Nanobody variants against a Paenibacillus thioesterase

The nanobody covers a patch of the Paenibacillus thioesterase where loops meet helices, a surface of leucine and aromatic side chains mixed with exposed backbone and bordered by charged residues. All structures and outcomes here come from a prediction model rather than measurement, and real binding may differ.

Target sequence: MNPQSMDSSWLHIPNPRPDARLRLVCFPYAGGSAAIYRDWPTALSSEIEVVAIQLPGRGSRFLDKPIGDLTGNIEPILAALIPYLEDKPFVLFGHSMGAMLAYESAKRLERTLPGSLKHLFVSAFQAVQLPRTDRERYLLSDKELKEELRRLNGTPEALLQNDELMELYLPTIRMDMQLCDTYAYEECSPLACALTAFGGVADTGISEEDMQAWETQTGEAFELYMLPGDHFFIHSESEQLLQLLSRKLEQILHSSALS

Starting nanobody: EVQLVESGGGLVQPGGSLTLSCAASGFTVSRVITAWYRQAPGKKRELVAGIAPNGKTKYADSVKGRFTISRDNAKNSVYLQMNSLRAEDTAVYYCAAIIWDPNERGFDDFYWGQGTLVTVSS

Computed backbone of the complex, before any changes:
């Protein structure tokens, strides 16, 4: 891997590990950036290279126009990922919006890199076949959208009270919500890899049953873990989440199928 | 401590030119995104021009071909050359830094200067 390929606008690799046996590709929640995953390499085996997706409109790509549709995001994501993932097996992880993006990437990557995707991890997003009730959040006024962000408890209050910063962030958040709100699941065959789901016990928008329903999206093993915390348990329960994830990744690393 | 100090604003006639400067301290301008934003009275703050660490630049459509962003790494400074100025360019111009080491929830840190007023008037 050379330094120029690490500067790909869609891929951020917080700790390059060229000798790693497995790549973990991570997708952000709405309004979030690749920085969500900055410290994950220190919590995981040195045999794993974390590859975090950097969407336009945030972080190193703050100057890029955000994209509010599935195809506009998935096509360039895959164009960046496929050349990078050709040499070794990988797994995908996504939280909230990121779970939807990880799932849609998984379906396509099973076709373009058959046999290489070993596991899908989905967190805090109801199974994709279930009907969604929040389909118009992206149309809320700025004031209403700020109140929705406060209710979700994923945005620091100090940021929400800073009108100038919120004016900068809201367009990106709105386009990410448009992506989620306008997402239309198209029925297709179950994944050929195992699937692990993570849910939050206090997540009022997504029930245990909503996360259990992910079982139908794999023809292989399925597991569900319910963690304490709300929709943003990825942060509040990060230690427990990373312990569970690390255990699954170790099982994958030591499986006879990883070769 | 991160600080951004703008200078170079003033009164200029239509068709004239100005150079805005932004002196930065507490961070290295070549390692972050730096940008110029502007805000006219009663309007939202809008991006004018930005420059990324790799030198990639972006401009608002309304200023393309007239404005040029640049940086001087030795002086840790960012500049906005404004040519062919129009009345619609009248605004307070802000230097901003977008630093890739976000808060605990994955949001980037934004830092702003105090602003410098540009008035384009005959």
């Amino acid at each position: 891997m050379n330094p120029q390929s690490m500067d790909s606008s869609w891929l951020h690799i917080p700790n390059p590990r060229p000798d790693a046996r497995l790549r973990l590709v991570c997708f952000p929640y709405a309004g979030g950036s690749a920085a969500i995953y900055r410290d994950w390499p220190t919590a995981l085996s040195s045999e794993i290279e974390v590859v975090a997706i950097q969407l336009p409109g945030r972080g190193s790509r703050f100057l890029d126009k955000p994209i509010g549709d599935l195809t506009g995001n998935i096509e360039p994501i895959l164009a960046a990922l496929i050349p990078y993932l050709e040499d070794k097996p990988f797994v995908l992880f996504g939280h909230s919006m990121g779970a939807m993006l990880a799932y849609e990437s998984a379906k396509r990557l099973e076709r373009t890199l058959p046999g290489s995707l070993k596991h899908l991890f989905v967190s805090a997003f109801q199974a994709v076949q279930l009907p969604r009730t929040d389909r118009e959040r992206y149309l809320l006024s700025d004031k209403e959208l700020k109140e929705e962000l406060r209710r979700l408890n994923g945005t620091p209050e100090a940021l929400l009270q800073n009108d100038e910063l919120m004016e900068l962030y809201l367009p990106t958040i709105r386009m990410d919500m448009q992506l989620c709100d306008t997402y239309a699941y198209e029925e297709c065959s179950p994944l050929a890899c195992a699937l692990t789901a993570f849910g939050g016990v206090a997540d009022t928008g997504i029930s245990e049953e909503d996360m259990q329903a992910w079982e139908t999206q794999t023809g292989e093993a399925f597991e569900l873990y319910m963690l304490p915390g709300d929709h943003f348990f990825i942060h509040s329960e990060s230690e427990q989440l990373l312990q569970l994830l690390s255990r699954k990744l170790e099982q994958i690393l030591h499986s006879s199928a990883l070769s | 401590e991160v600080q951004l100090v703008e200078s170079g604003g003033g009164l200029v006639q239509p068709g004239g030119s100005l150079t805005l400067s932004c002196a930065a301290s507490g961070f290295t301008v070549s390692r972050v995104i730096t940008a110029w934003y502007r805000q006219a009275p009663g309007k939202k703050r809008e991006l004018v021009a930005g420059i990324a660490p790799n030198g990639k630049t972006k401009y608002a459509d309304s200023v393309k071909g007239r404005f040029t962003i640049s940086r001087d790494n030795a002086k840790n400074s960012v500049y906005l050359q404004m040519n062919s100025l129009r009345a619609e360019d009248t605004a307070v111009y802000y230097c901003a830094a977008i630093i890739w080491d976000p808060n605990e929830r994955g949001f980037d840190d934004f830092y702003w200067g105090q602003g410098t007023l540009v008035t384009v008037s005959s």

Numbering is sequential along each chain, with no antibody scheme. Residues belong to the binder unless marked as the target's. Each mutant is built on the running best, initially the starting nanobody, and compared with it.

Does G50H+P102N weaken or strengthen predicted binding?

Result: It weakens it. G50 in CDR2 only grazes target L63, and P102 in CDR3 only grazes target A35 and R38. The mutant cannot be placed reliably on the target, so there are no new contacts to explain the loss. Neither change is kept.

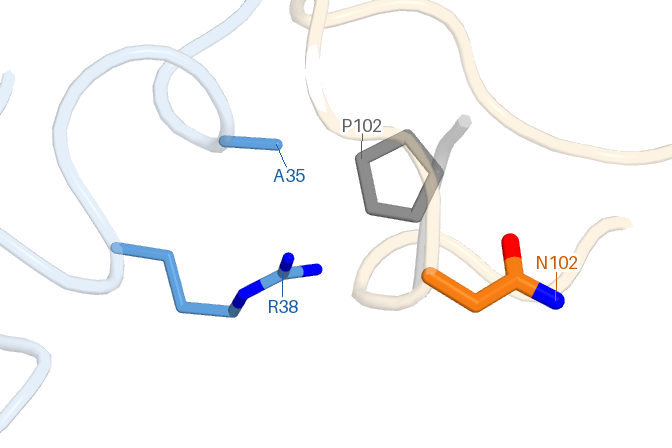
P102N near target A35 and R38, with the old side chain gray, the new one orange and target residues blue. The close-ups each come from a single predicted structure, whose polar contacts are dashed; some don't hold up in repeat predictions, and the text doesn't count them.

Is P102A+F107I expected to bring a gain in affinity?

Result: Yes, predicted affinity improves. In CDR3, I107 keeps the phenylalanine's contacts with target L159 and Y169 but gives up target T155 and P156. A102 hardly meets the target, while its neighbour D101 gains a backbone hydrogen bond to target R38 and W100 leaves target H12. Removing a rigid proline and a bulky ring may let the loop settle differently, though neither change can be credited alone. This becomes the running best.

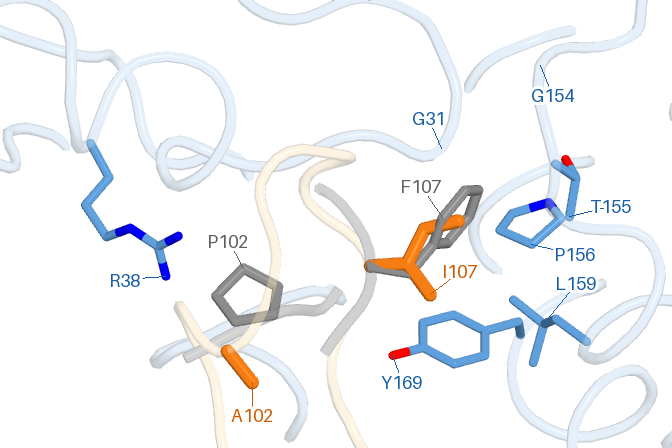
F107I and P102A among target R38, T155, P156, L159 and Y169.

In the model, is W100Y a help to binding, a hindrance, or neither?

Result: A help, and it is carried forward. Tyrosine at this CDR3 position lies against target G59 and S60, just as tryptophan does. The smaller ring may fit this stretch of loop more comfortably, but the contacts alone do not explain the gain.

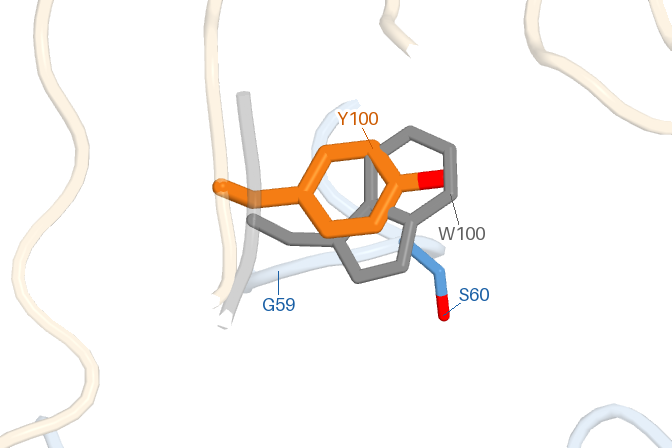
W100Y beside target G59 and S60.

True or false: Y100I boosts predicted affinity.

Result: False; it falls sharply, and Y100 stays. Isoleucine still reaches target G59 and S60. Since both aromatic residues fare better, a flat ring probably suits the exposed backbone around a glycine better than a branched chain does.

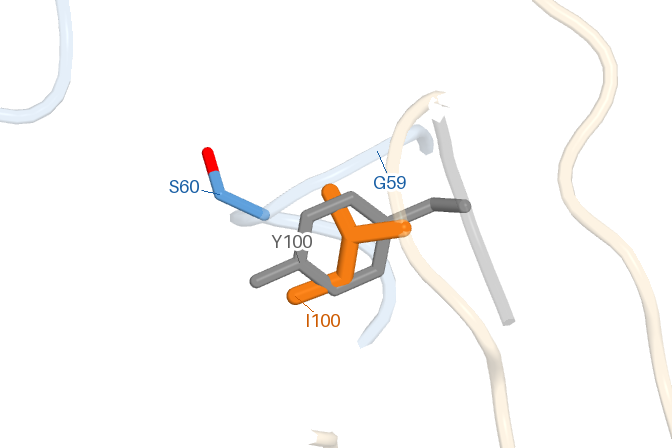
Y100I beside target G59 and S60.

Does A102Q reduce the computed affinity?

Result: No, it raises it, and Q102 joins the running best. Where alanine only brushes target R38, glutamine makes a backbone hydrogen bond to it. Because the bond involves backbone, the benefit may lie in how the loop sits as much as in the new amide.

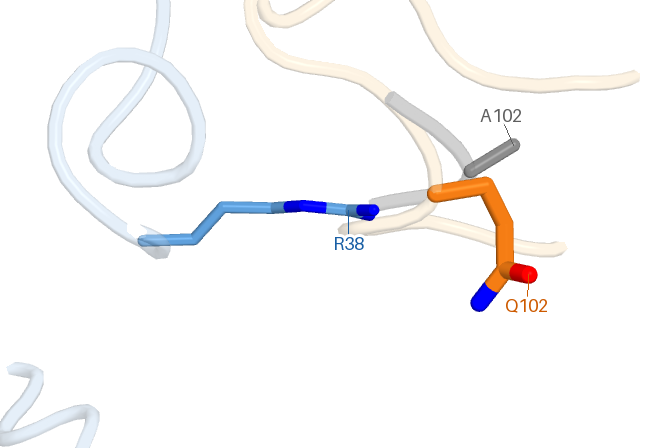
A102Q beside target R38.

After K58D, is the binder predicted to attach better?

Result: No, about as before, so K58 stays. This CDR2 lysine rests against target L63 and hydrogen bonds to its backbone, whereas the shorter aspartate scarcely reaches it. Those contacts appear to contribute little.

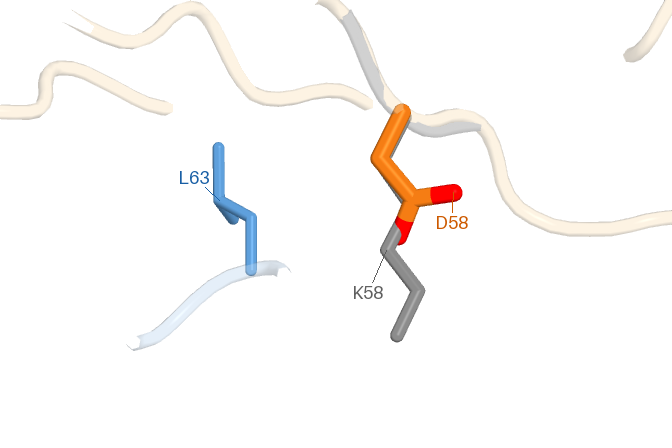
K58D beside target L63.

Does G50T weaken or strengthen modelled binding?

Result: It weakens it greatly, and G50 stays. Threonine presses on target L63, which glycine only skims, and the binder shifts. A52 and K56 now meet target L63 and I98 meets target L168, but I33 loses target S60 and L63, and framework Y37 loses target L168. Glycine probably leaves room that target L63 needs, which would also fit the earlier mutant containing G50H.

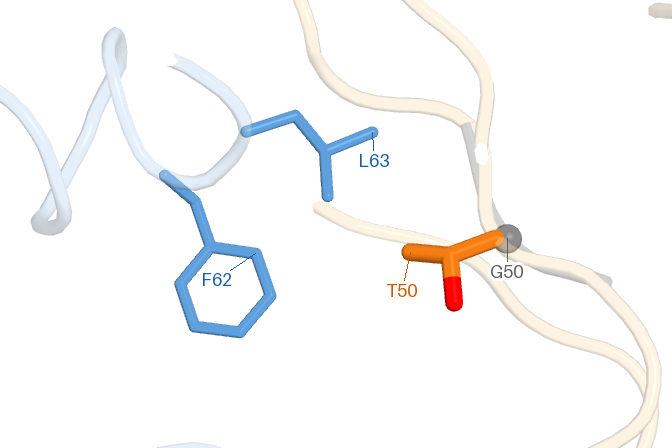
G50T near target F62 and L63, with the old binder laid onto the new pose.

Is D101L+D108V predicted to bring a gain in affinity?

Result: No, a large loss, and both changes are dropped. In CDR3, D108 hydrogen bonds to target Y169 and to the backbone of target G59; valine trades these bonds for nonpolar contact with target F62. L101 loses the aspartate's backbone hydrogen bond to target R38. The missing polar links probably outweigh the added packing, including that of R105 on target P156, but the two changes cannot be separated.

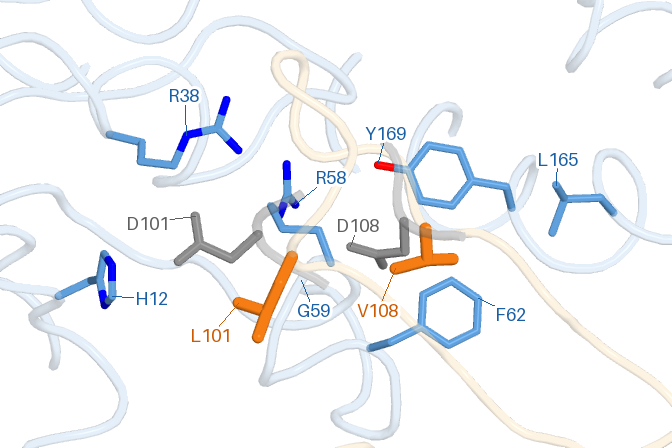
D108V and D101L among target R38, G59, F62 and Y169.

What is the computed verdict on I33F+Q102D: a help, a hindrance, or neither?

Result: A major hindrance, and neither is kept. I33 in CDR1 touches target S60, F62 and L63, while phenylalanine keeps only the last two. D102 loses the backbone hydrogen bond to target R38 despite their opposite charges. Y100 also moves from target G59 and S60 to target A35, and K58 loses its bond to target L63. New contacts, such as P53 with target S60, apparently do not compensate. Either change could be responsible.

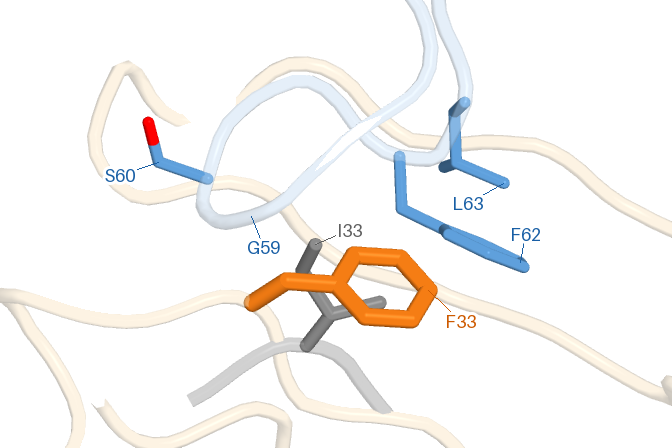
I33F near target G59, S60, F62 and L63.

True or false: R105W+D108N boosts the expected affinity.

Result: True, and the pair enters the running best. W105 in CDR3 keeps the arginine's backbone hydrogen bond to target Y29 and its contact with target H235. It gives up a bond to target G154 but spreads over target P156, E157, A158 and F232. N108 retains hydrogen bonds to target G59 and Y169 and also nestles against both, while I107 exchanges target P156 for target L165. Broader packing with polar links preserved plausibly explains the joint gain.

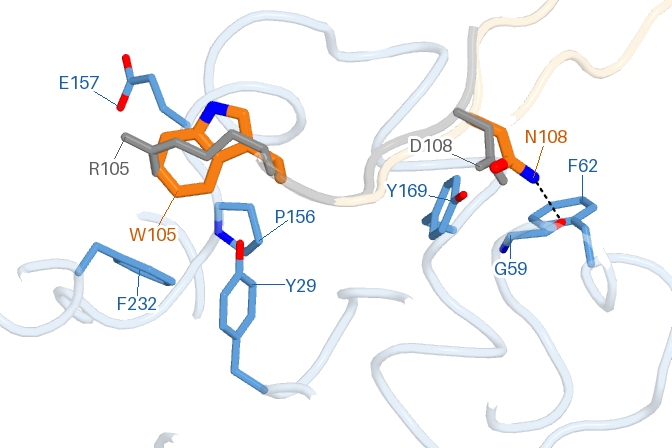
R105W and D108N among target Y29, G59, P156, E157, Y169 and F232.

Does E104Q+F110Y reduce predicted affinity?

Result: Yes, severely, so the running best stands. Both CDR3 positions keep their partners: target H235 for 104, and target F62, L165 and L168 for 110. Elsewhere, framework K44 loses its salt bridge with target D142, L47 leaves target L63, and W105 loses its bond to target Y29. An added hydroxyl may be unwelcome in the greasy site around 110, although this pair does not isolate it.

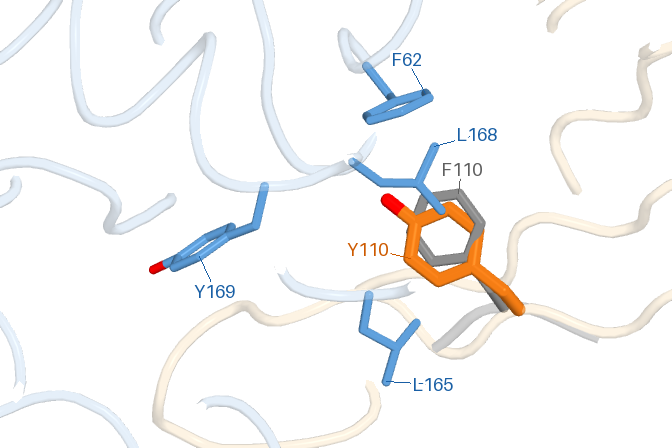
F110Y among target F62, L165, L168 and Y169.

After E104I, does the modelled binder attach better?

Result: No, much as before. Isoleucine keeps the glutamate's contact with target H235 and adds a backbone hydrogen bond to it, with no evident benefit. E104 stays.

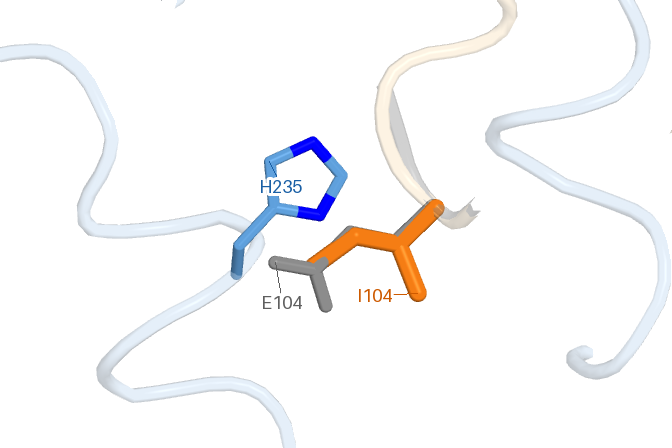
E104I beside target H235.

Does E104Y weaken or strengthen predicted binding?

Result: Neither; it holds steady, and the change is set aside. Tyrosine leans on target H235 as glutamate does, suggesting that this contact needs no negative charge and gains little from a ring.

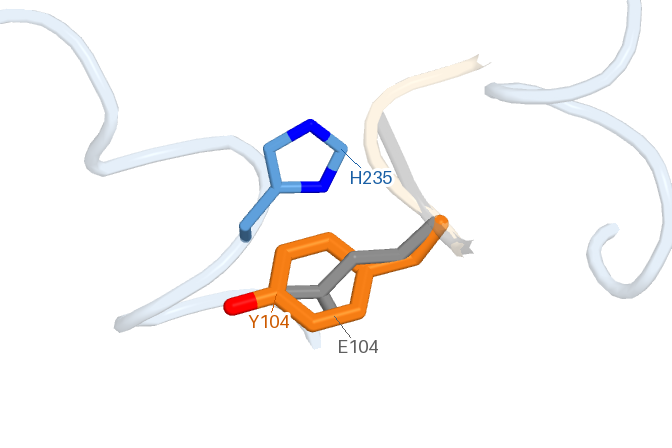
E104Y beside target H235.

Is E104L a gain-of-affinity change in the model?

Result: No, predicted affinity is about the same, and E104 remains. Leucine contacts target R38 in place of target H235. Such tolerance makes F110Y the likelier cause of the loss with E104Q+F110Y.

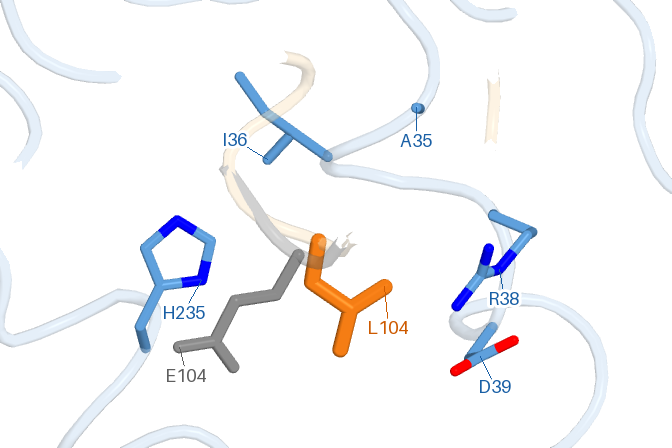
E104L near target A35, I36, R38, D39 and H235.

Is D101S+F110L expected to help binding, hinder it, or neither?

Result: It hinders it greatly and is dropped. L110 still meets target L165 and L168 but no longer reaches target F62. S101 loses the aspartate's contact with target A35 and its backbone hydrogen bond to target R38, although Q102 picks up such a bond. W105 also loses target Y29 and E157. Both changes remove contacts, so either may contribute.

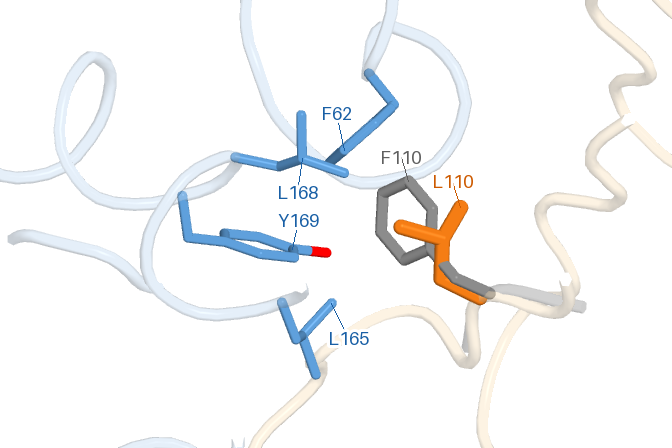
F110L among target F62, L165, L168 and Y169.

True or false: G106M boosts computed affinity.

Result: False; it drops steeply, and G106 stays. This CDR3 glycine makes a backbone hydrogen bond to target S33. Methionine instead bonds through backbone to target G31 and Y169, and lies against both as well as target R58, T172 and I173. Meanwhile W105 loses target Y29 and E157, and K44 loses its salt bridge with target D142. Making room for the side chain seems to cost more than its new contacts return.

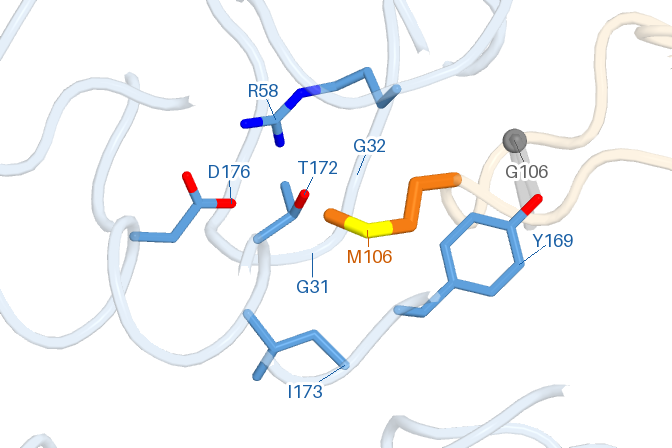
G106M near target G31, R58, Y169, T172 and I173, with the old binder laid onto the new pose.

The best design overall carries W100Y+P102Q+R105W+F107I+D108N. It has a confidently modelled interface and is predicted to bind far better than the start.

Its sequence: EVQLVESGGGLVQPGGSLTLSCAASGFTVSRVITAWYRQAPGKKRELVAGIAPNGKTKYADSVKGRFTISRDNAKNSVYLQMNSLRAEDTAVYYCAAIIYDQNEWGINDFYWGQGTLVTVSS

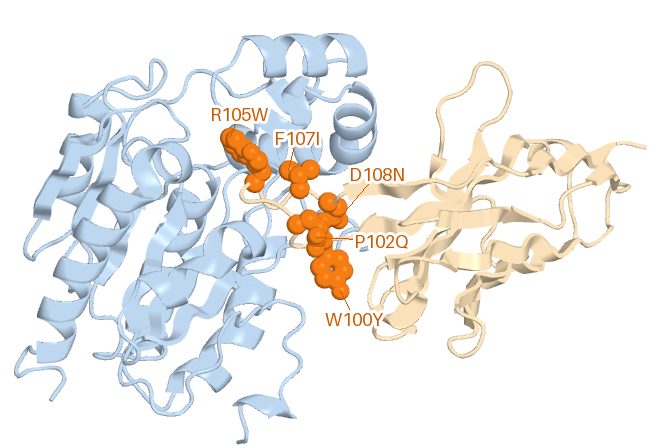
The whole final complex, target pale blue and binder pale orange, with side chains that differ from the start as orange spheres.

What does this target want from a binder?

The predictions favor an interface carried mainly by CDR3. They prefer tyrosine at 100 against target G59 and S60, and phenylalanine at 110 spanning target F62, L165 and L168. They also favor a broad tryptophan at 105, isoleucine at 107 against target L159 and Y169, and a small hydrogen-bonding side chain at 108. Near target R38 they favor D101 and Q102, with D101 holding the backbone bond in the final model. The evidence at 101, 105, 107, 108 and 110 comes only from paired changes.

Around this core, I33 and L47 cover target L63, I98 covers target F62, and Y37 and W112 cover target L168. K44 and R45 supply positive charge opposite target D142, E164 and E167. Positions 58 and 104 tolerate the single changes tried.

The predictions argue against replacing the glycines at 50 and 106 with larger residues, removing the ring at 100, or making 101 and 108 nonpolar together. On this surface, extra contacts appear to be a poor trade when they dislodge neighbours that already fit.